An exposed phenylalanine lies on a strand of Replication factor A protein 3, with a histidine-bearing loop to one side and a helix to the other. This surface is the target for a nanobody. All structures and binding effects described here come from computation, not experiment.

Target sequence: MSDHQTPRVNASYVSNFTGQNVRIAGKVLQIHGNSATIDAQGTVAIQLDAGTHIKTVGNVVEVIGKVNGDQSIKELFSSDFGPNVELSAIEAVVQATHTYRELFYDAKQ

Starting nanobody: QVQLVESGGGSVQAGGSLRLSCAASGSTSNILKMGWYRQAPGKQRELVAAINYRGSTTYADFVKGRFTISRDNAKNTVYLQMNSLKPEDTAVYYCKAKSLVAPDSADIEIYWGQGTQVTVSS

Folding the sequences together gives this model.
């Protein structure tokens, strides 16, 4: 899969994608009620989904979400990768979508 | 392209247990997350529990440890074990799946099952 086909952004690029879905990874800075902030080379506000997996300050998360007019992101999906996960591992999560099948089937051959 | 079929609903007395099942079929390779929502008459549909492809779970606050979501990789099925049921848990329970449109996309498709009735009597 090509990173160039995926709208992966950091804080500097969020405004370029208003109204569109983006992928963004960052370290959770704060969680307040139905919102959180992450550090993705700048602070980005996340409007949390009720089923959010963003629960631990200091952990690295990836969010798929829609960019709001105020530059916050409405969460559509989140995943928590723990405190010591490299951003290259976030790219591997995109690849793991192909292997979702393997997770539902026995991995032994 | 994904079909979700719930089962396991029914009637039970307060304090009882039920296990809901949701079997996914079709184009399941791009599913990121599956979960359970419920809707009581006159109320909005609300999250109960969800599990993502990494196995991370989340629960609504009202669950308070009474329900457990799990999955069976071999059967493409998620379960909701519901213990210590209360009359307030009476609702139609819906399975929901979030799937990527394509592996390299940021677009998500949402699929719902038809729902299964859970009724808890005093």
């Amino acid at each position: 899969m090509s990173d160039h086909q995926t709208p992966r952004v950091n804080a500097s690029y969020v405004s370029n994608f208003t109204g569109q879905n983006v992928r963004i990874a960052g370290k959770v800075l704060q969680i307040h009620g139905n919102s959180a902030t992450i550090d993705a080379q700048g602070t980005v506000a996340i409007q949390l989904d009720a089923g959010t997996h963003i629960k631990t300050v200091g952990n690295v998360v990836e969010v798929i979400g829609k960019v709001n007019g105020d530059q916050s992101i409405k969460e559509l999906f989140s995943s928590d990768f723990g405190p010591n996960v490299e951003l290259s591992a976030i790219e591997a999560v995109v690849q793991a979508t192909h292997t979702y099948r393997e997770l539902f089937y026995d991995a032994k051959q | 392209q994904v079909q979700l079929v719930e089962s396991g609903g029914g009637s039970v007395q307060a304090g009882g247990s039920l296990r809901l099942s949701c079997a996914a079929s079709g184009s399941t390779s791009n599913i990121l997350k599956m979960g359970w929502y419920r809707q009581a008459p006159g109320k909005q549909r609300e999250l109960v529990a969800a599990i993502n492809y990494r196995g991370s779970t989340t629960y609504a606050d009202f669950v308070k440890g009474r329900f457990t979501i799990s999955r069976d990789n071999a059967k493409n099925t998620v379960y909701l074990q519901m213990n210590s049921l209360k009359p307030e848990d009476t609702a139609v329970y819906y399975c929901k799946a979030k799937s990527l449109v394509a592996p390299d996309s940021a677009d998500i498709e949402i699929y719902w099952g038809q729902g299964t009735q859970v009724t808890v009597s005093s």

Residues are numbered sequentially along each chain, not by an antibody scheme. That phenylalanine is target F77, and the nanobody's L32, K33, N52 and Y53 gather around it. Swaps always refer to the nanobody, and each mutant is compared with the parent, the best design so far.

The first mutant is L32G+Y53F+Y59F. L32 and Y53 rest on target F77, while Y59 grazes target K55. It scores far below the parent, and no reliable pose emerges. Losing the leucine may leave F77 poorly covered, though two hydroxyls disappear too.

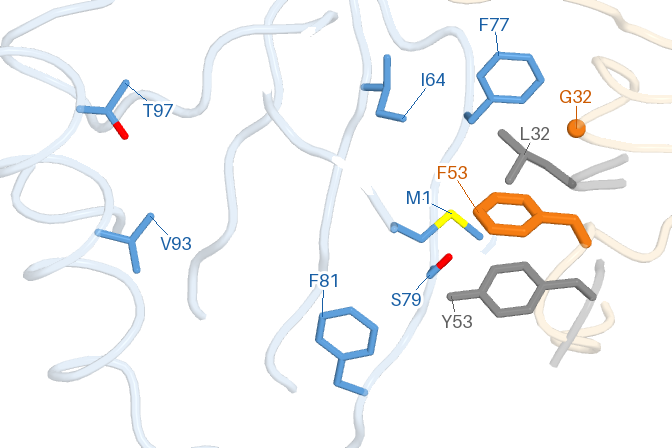
Y53F and L32G near target F77, S79 and T97, with old side chains gray, new ones orange and target residues blue. Only one of the repeated predictions is pictured each time, with dashes for its possible hydrogen bonds; the text counts only contacts that most of the models share.

In N52F+P103I+A106G, the asparagine lies against target H53 and F77, the proline brushes target R23, and the alanine packs on target N21 and bonds to it through the backbone. The combination is predicted to be very harmful, leaving the pose uncertain. Crowding at 52 or a looser CDR3 could be responsible.

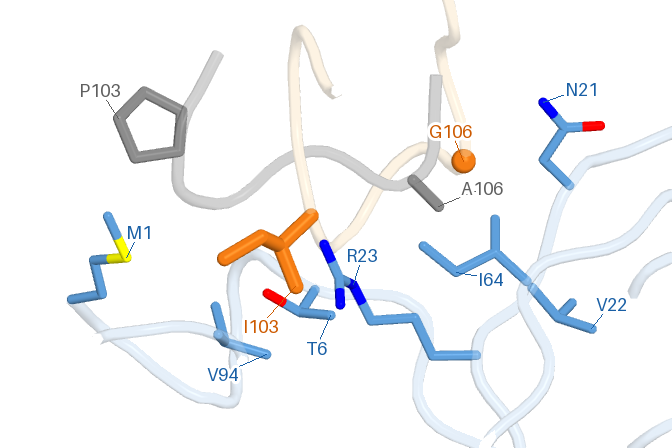
P103I and A106G, laid onto the parent's pose, near target N21, V22 and R23.

L100F enlarges a CDR3 residue that only skims target R23 and I64. This mutant falls far below the parent and cannot be placed with confidence. So light a contact explains little; perhaps the leucine helps shape its own loop.

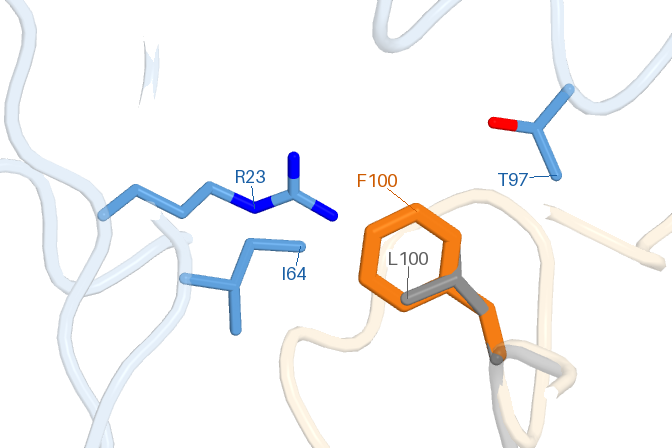
L100F, laid onto the parent's pose, near target R23 and I64.

S29I+I108R changes a serine with no lasting target contact and an isoleucine nestled against target I64 and L76. It scores far lower, without a dependable pose. A charge on that hydrophobic patch is the likelier culprit.

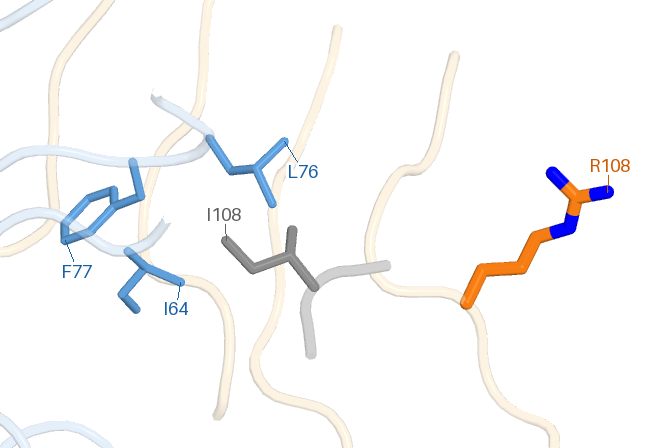
I108R, laid onto the parent's pose, near target I64, L76 and F77.

D104T replaces a residue whose backbone hydrogen-bonds to target T6. The swap is predicted to be very harmful, and the pose becomes doubtful. Threonine could make the same backbone bond, so aspartate's charge or its influence on the loop may matter.

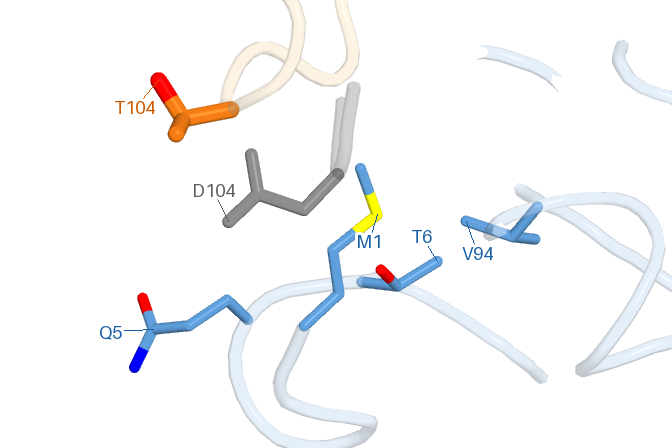
D104T, laid onto the parent's pose, near target Q5 and T6.

I51E+S105T pairs a position lacking steady target contact with one whose backbone bonds to target R23. The mutant scores far above the parent and replaces it. T105 keeps the bond, E51 makes no firm contact, and the nanobody's K33 gains a hydrogen bond to target H53. Branched threonine might steady CDR3, but the contacts do not reveal which swap helps.

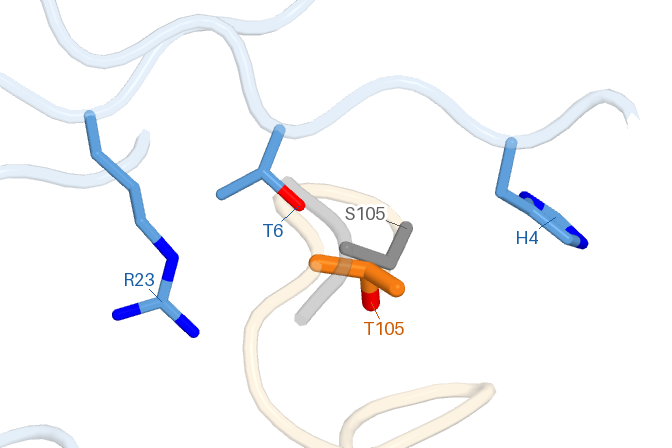
S105T near target H4, T6 and R23.

Y53R+L100G removes a ring lying on target F77 and the leucine beside target R23 and I64. The prediction is a large loss, with no trustworthy pose. Arginine may be a poor partner for F77, and glycine may slacken CDR3.

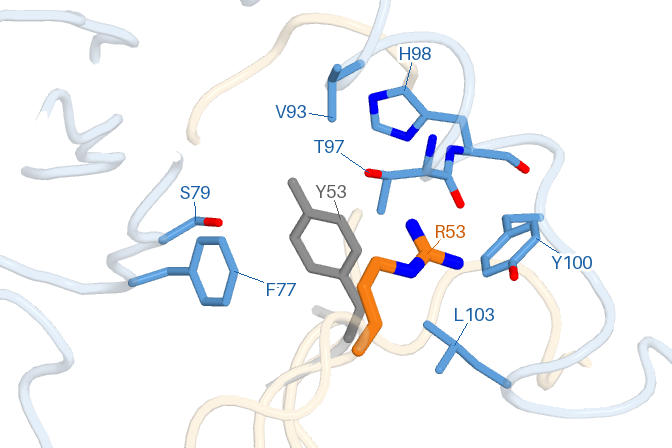
Y53R, laid onto the parent's pose, near target F77, T97 and H98.

Next is T58V+L100F. T58 packs on target G51 and H53 and hydrogen-bonds to target K55, while L100 lightly touches target R23 and I64. The pair scores far below the parent. Valine keeps the packing but has no hydroxyl for K55, and F100 settles on I64. The pose shifts, breaking links that the parent makes from R54 to target D80 and from D104 to target R8. Since L100F was harmful alone, valine's share is unclear.

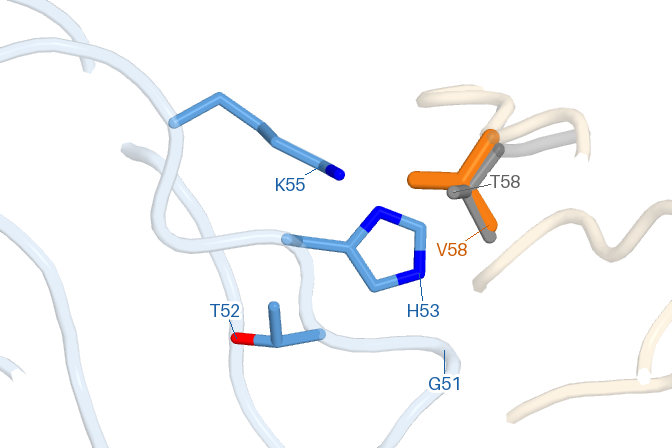
T58V near target G51, H53 and K55.

In N30G+N52D, N30 has no steady partner, whereas N52 sits against target H53 and F77 and, in this parent, bonds to the backbone of target S78. This mutant is predicted to be very harmful and yields no convincing pose. Aspartate cannot donate a hydrogen bond as the amide can, though the glycine may also contribute.

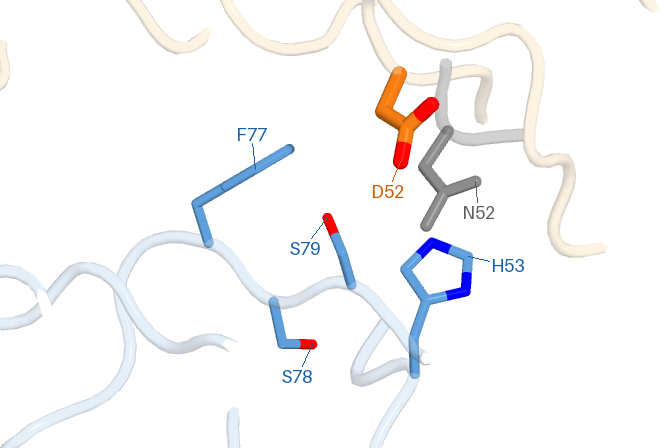
N52D near target H53, F77 and S78.

K33Q alters a lysine that packs on target H53 and F77 and hydrogen-bonds to H53 and the target G51 backbone. The swap is predicted to be helpful and is carried forward. Glutamine keeps both bonds and the F77 contact, giving up only the H53 packing. Nearby, the nanobody's L47 packs on target A50 and G51, and T58 gains a bond to the target T52 backbone. A neutral amide probably supplies the same bonds without the cost of burying a charge.

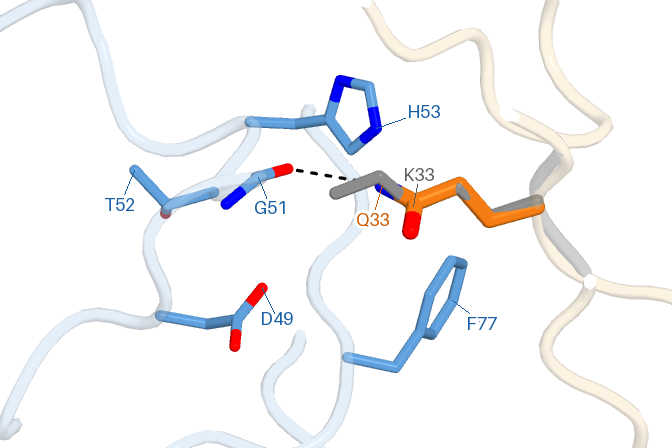
K33Q near target G51, H53 and F77.

L32Q+T58S changes a leucine on target F77 and a threonine that packs on target G51 and H53 while bonding to target T52 and K55. It scores below the parent. Q32 still meets F77 and S58 keeps both bonds, but the packing on H53 goes. The missing methyl, or a more polar neighbour for F77, could explain the decline.

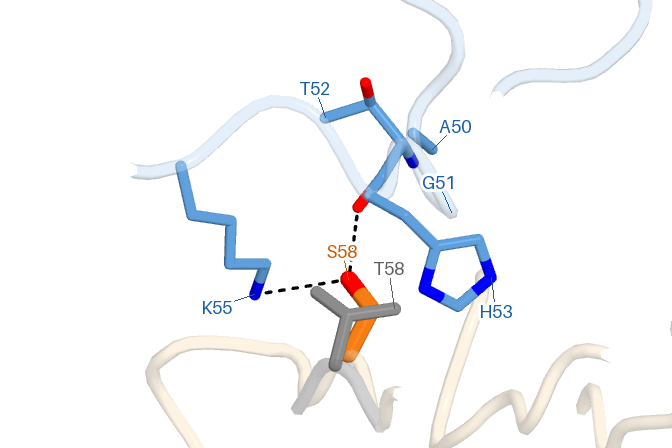
T58S near target G51, T52, H53 and K55.

L32D+A50Q takes the same leucine off target F77 and enlarges an alanine that just reaches target H53. The result lies far below the parent, with the pose unresolved. A carboxylate is probably ill suited to an aromatic face, and glutamine may lack room.

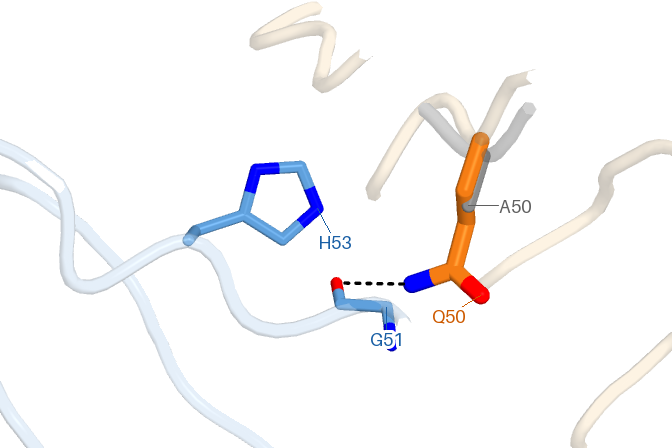
A50Q, laid onto the parent's pose, near target G51 and H53.

E51I+R54L+S56N restores the original isoleucine at a position grazing target H53. R54 packs on target F81 and bonds to the target D80 backbone, and S56 packs on and bonds to H53. The mutant scores above the parent and succeeds it. L54 stays on F81, while N56 packs on H53 and D80 and takes over the D80 backbone bond. The nanobody's I31 gains a backbone bond to target R101 and T58 a bond to H53, although CDR3 loses its links to target R8 and T6. Leucine and asparagine plausibly divide arginine's two jobs, but no swap is tested alone.

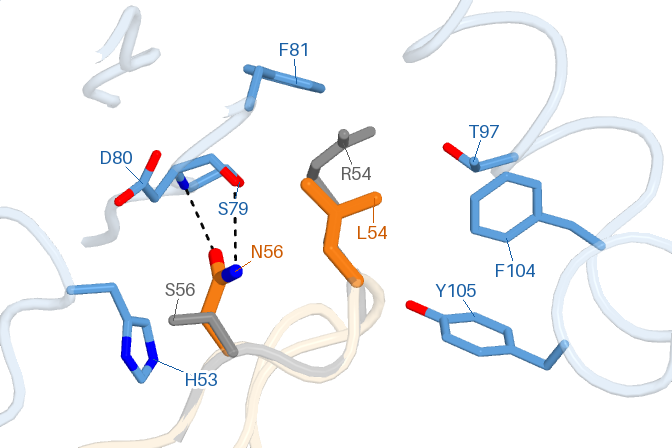
R54L and S56N, with the parent laid onto the new pose, near target H53, D80 and F81.

I31M+N52R+T58K alters the residue bonded to target R101, the asparagine beside target H53, F77 and S78, and the threonine on the target loop from G51 to K55. It is predicted to be very harmful, and no credible pose is found. Two long cations probably fit badly where short polar groups sat.

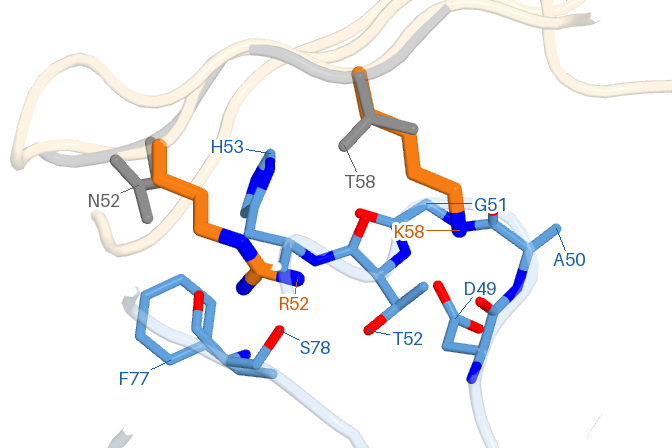
N52R and T58K, laid onto the parent's pose, near target G51, H53 and F77.

N52D on its own changes the amide that packs on target H53 and F77 and bonds to the target S78 backbone. It scores below the parent. Aspartate retains the packing but loses that bond, and the bonds from I31 to target R101 and from T58 to H53 also go. With the shape nearly unchanged, the lost donor or the added charge is the likely cause.

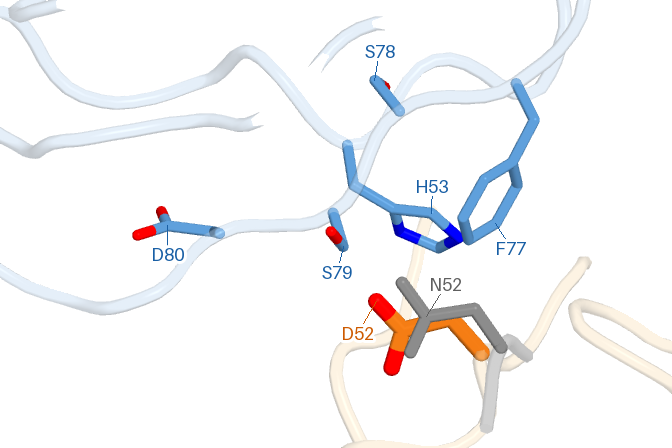
N52D near target H53, F77, S78 and S79.

N52H+Y53F replaces that same asparagine and a tyrosine that now packs on target F77, T97 and Y105, with a backbone bond to Y105. The pair is predicted to be harmful. H52 still touches target H53 and F77 but bonds to target S79 instead of S78. F53 trades Y105 for target R101, and the nanobody's L54 and N56 lose their packing on target F81 and H53. The new contacts apparently fail to repay the old.

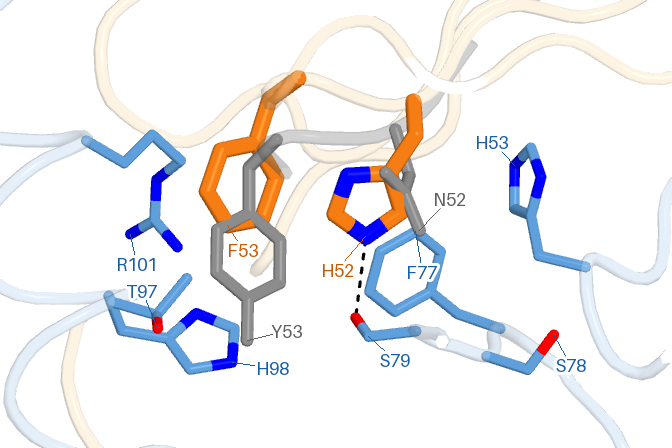
Y53F and N52H near target F77, S79, T97 and R101.

The best design is therefore the parent established by E51I+R54L+S56N. It differs from the start by K33Q+R54L+S56N+S105T, scores far above it, and has a confidently predicted interface.

Final nanobody: QVQLVESGGGSVQAGGSLRLSCAASGSTSNILQMGWYRQAPGKQRELVAAINYLGNTTYADFVKGRFTISRDNAKNTVYLQMNSLKPEDTAVYYCKAKSLVAPDTADIEIYWGQGTQVTVSS

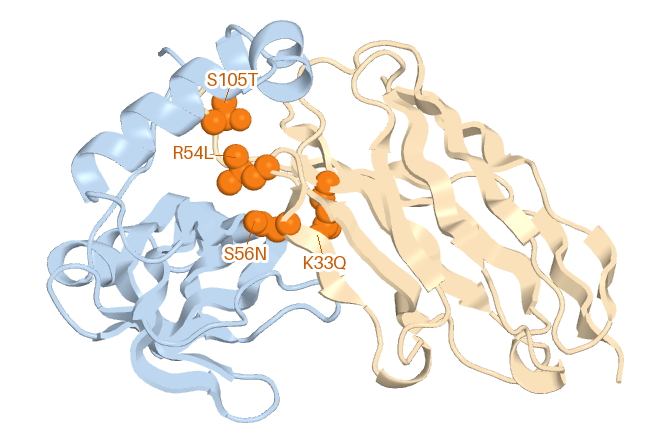
The final complex, with the target pale blue, the nanobody pale orange and the changed side chains as orange spheres.

Against this target, the predictions favor enclosing F77 with uncharged nanobody side chains: leucine at 32, glutamine at 33, asparagine at 52 and tyrosine at 53. Compact polar groups suit the neighbouring target backbone, with Q33 bonding to G51, N52 to S78, N56 to D80 and T58 to T52. The best model also places the nanobody's L54 on target F81 and I108 on target I64 and L76, while its K98 forms a salt bridge with target D49 and its T105 and A106 make backbone bonds to target R23 and N21.

The predictions disfavor new charges around target F77 or on the I64 and L76 patch, and every tested replacement of the nanobody's N52 or T58, although most of that evidence comes from combined swaps. They also favor leaving the nanobody's L100 and D104 in place, however slight their contacts appear.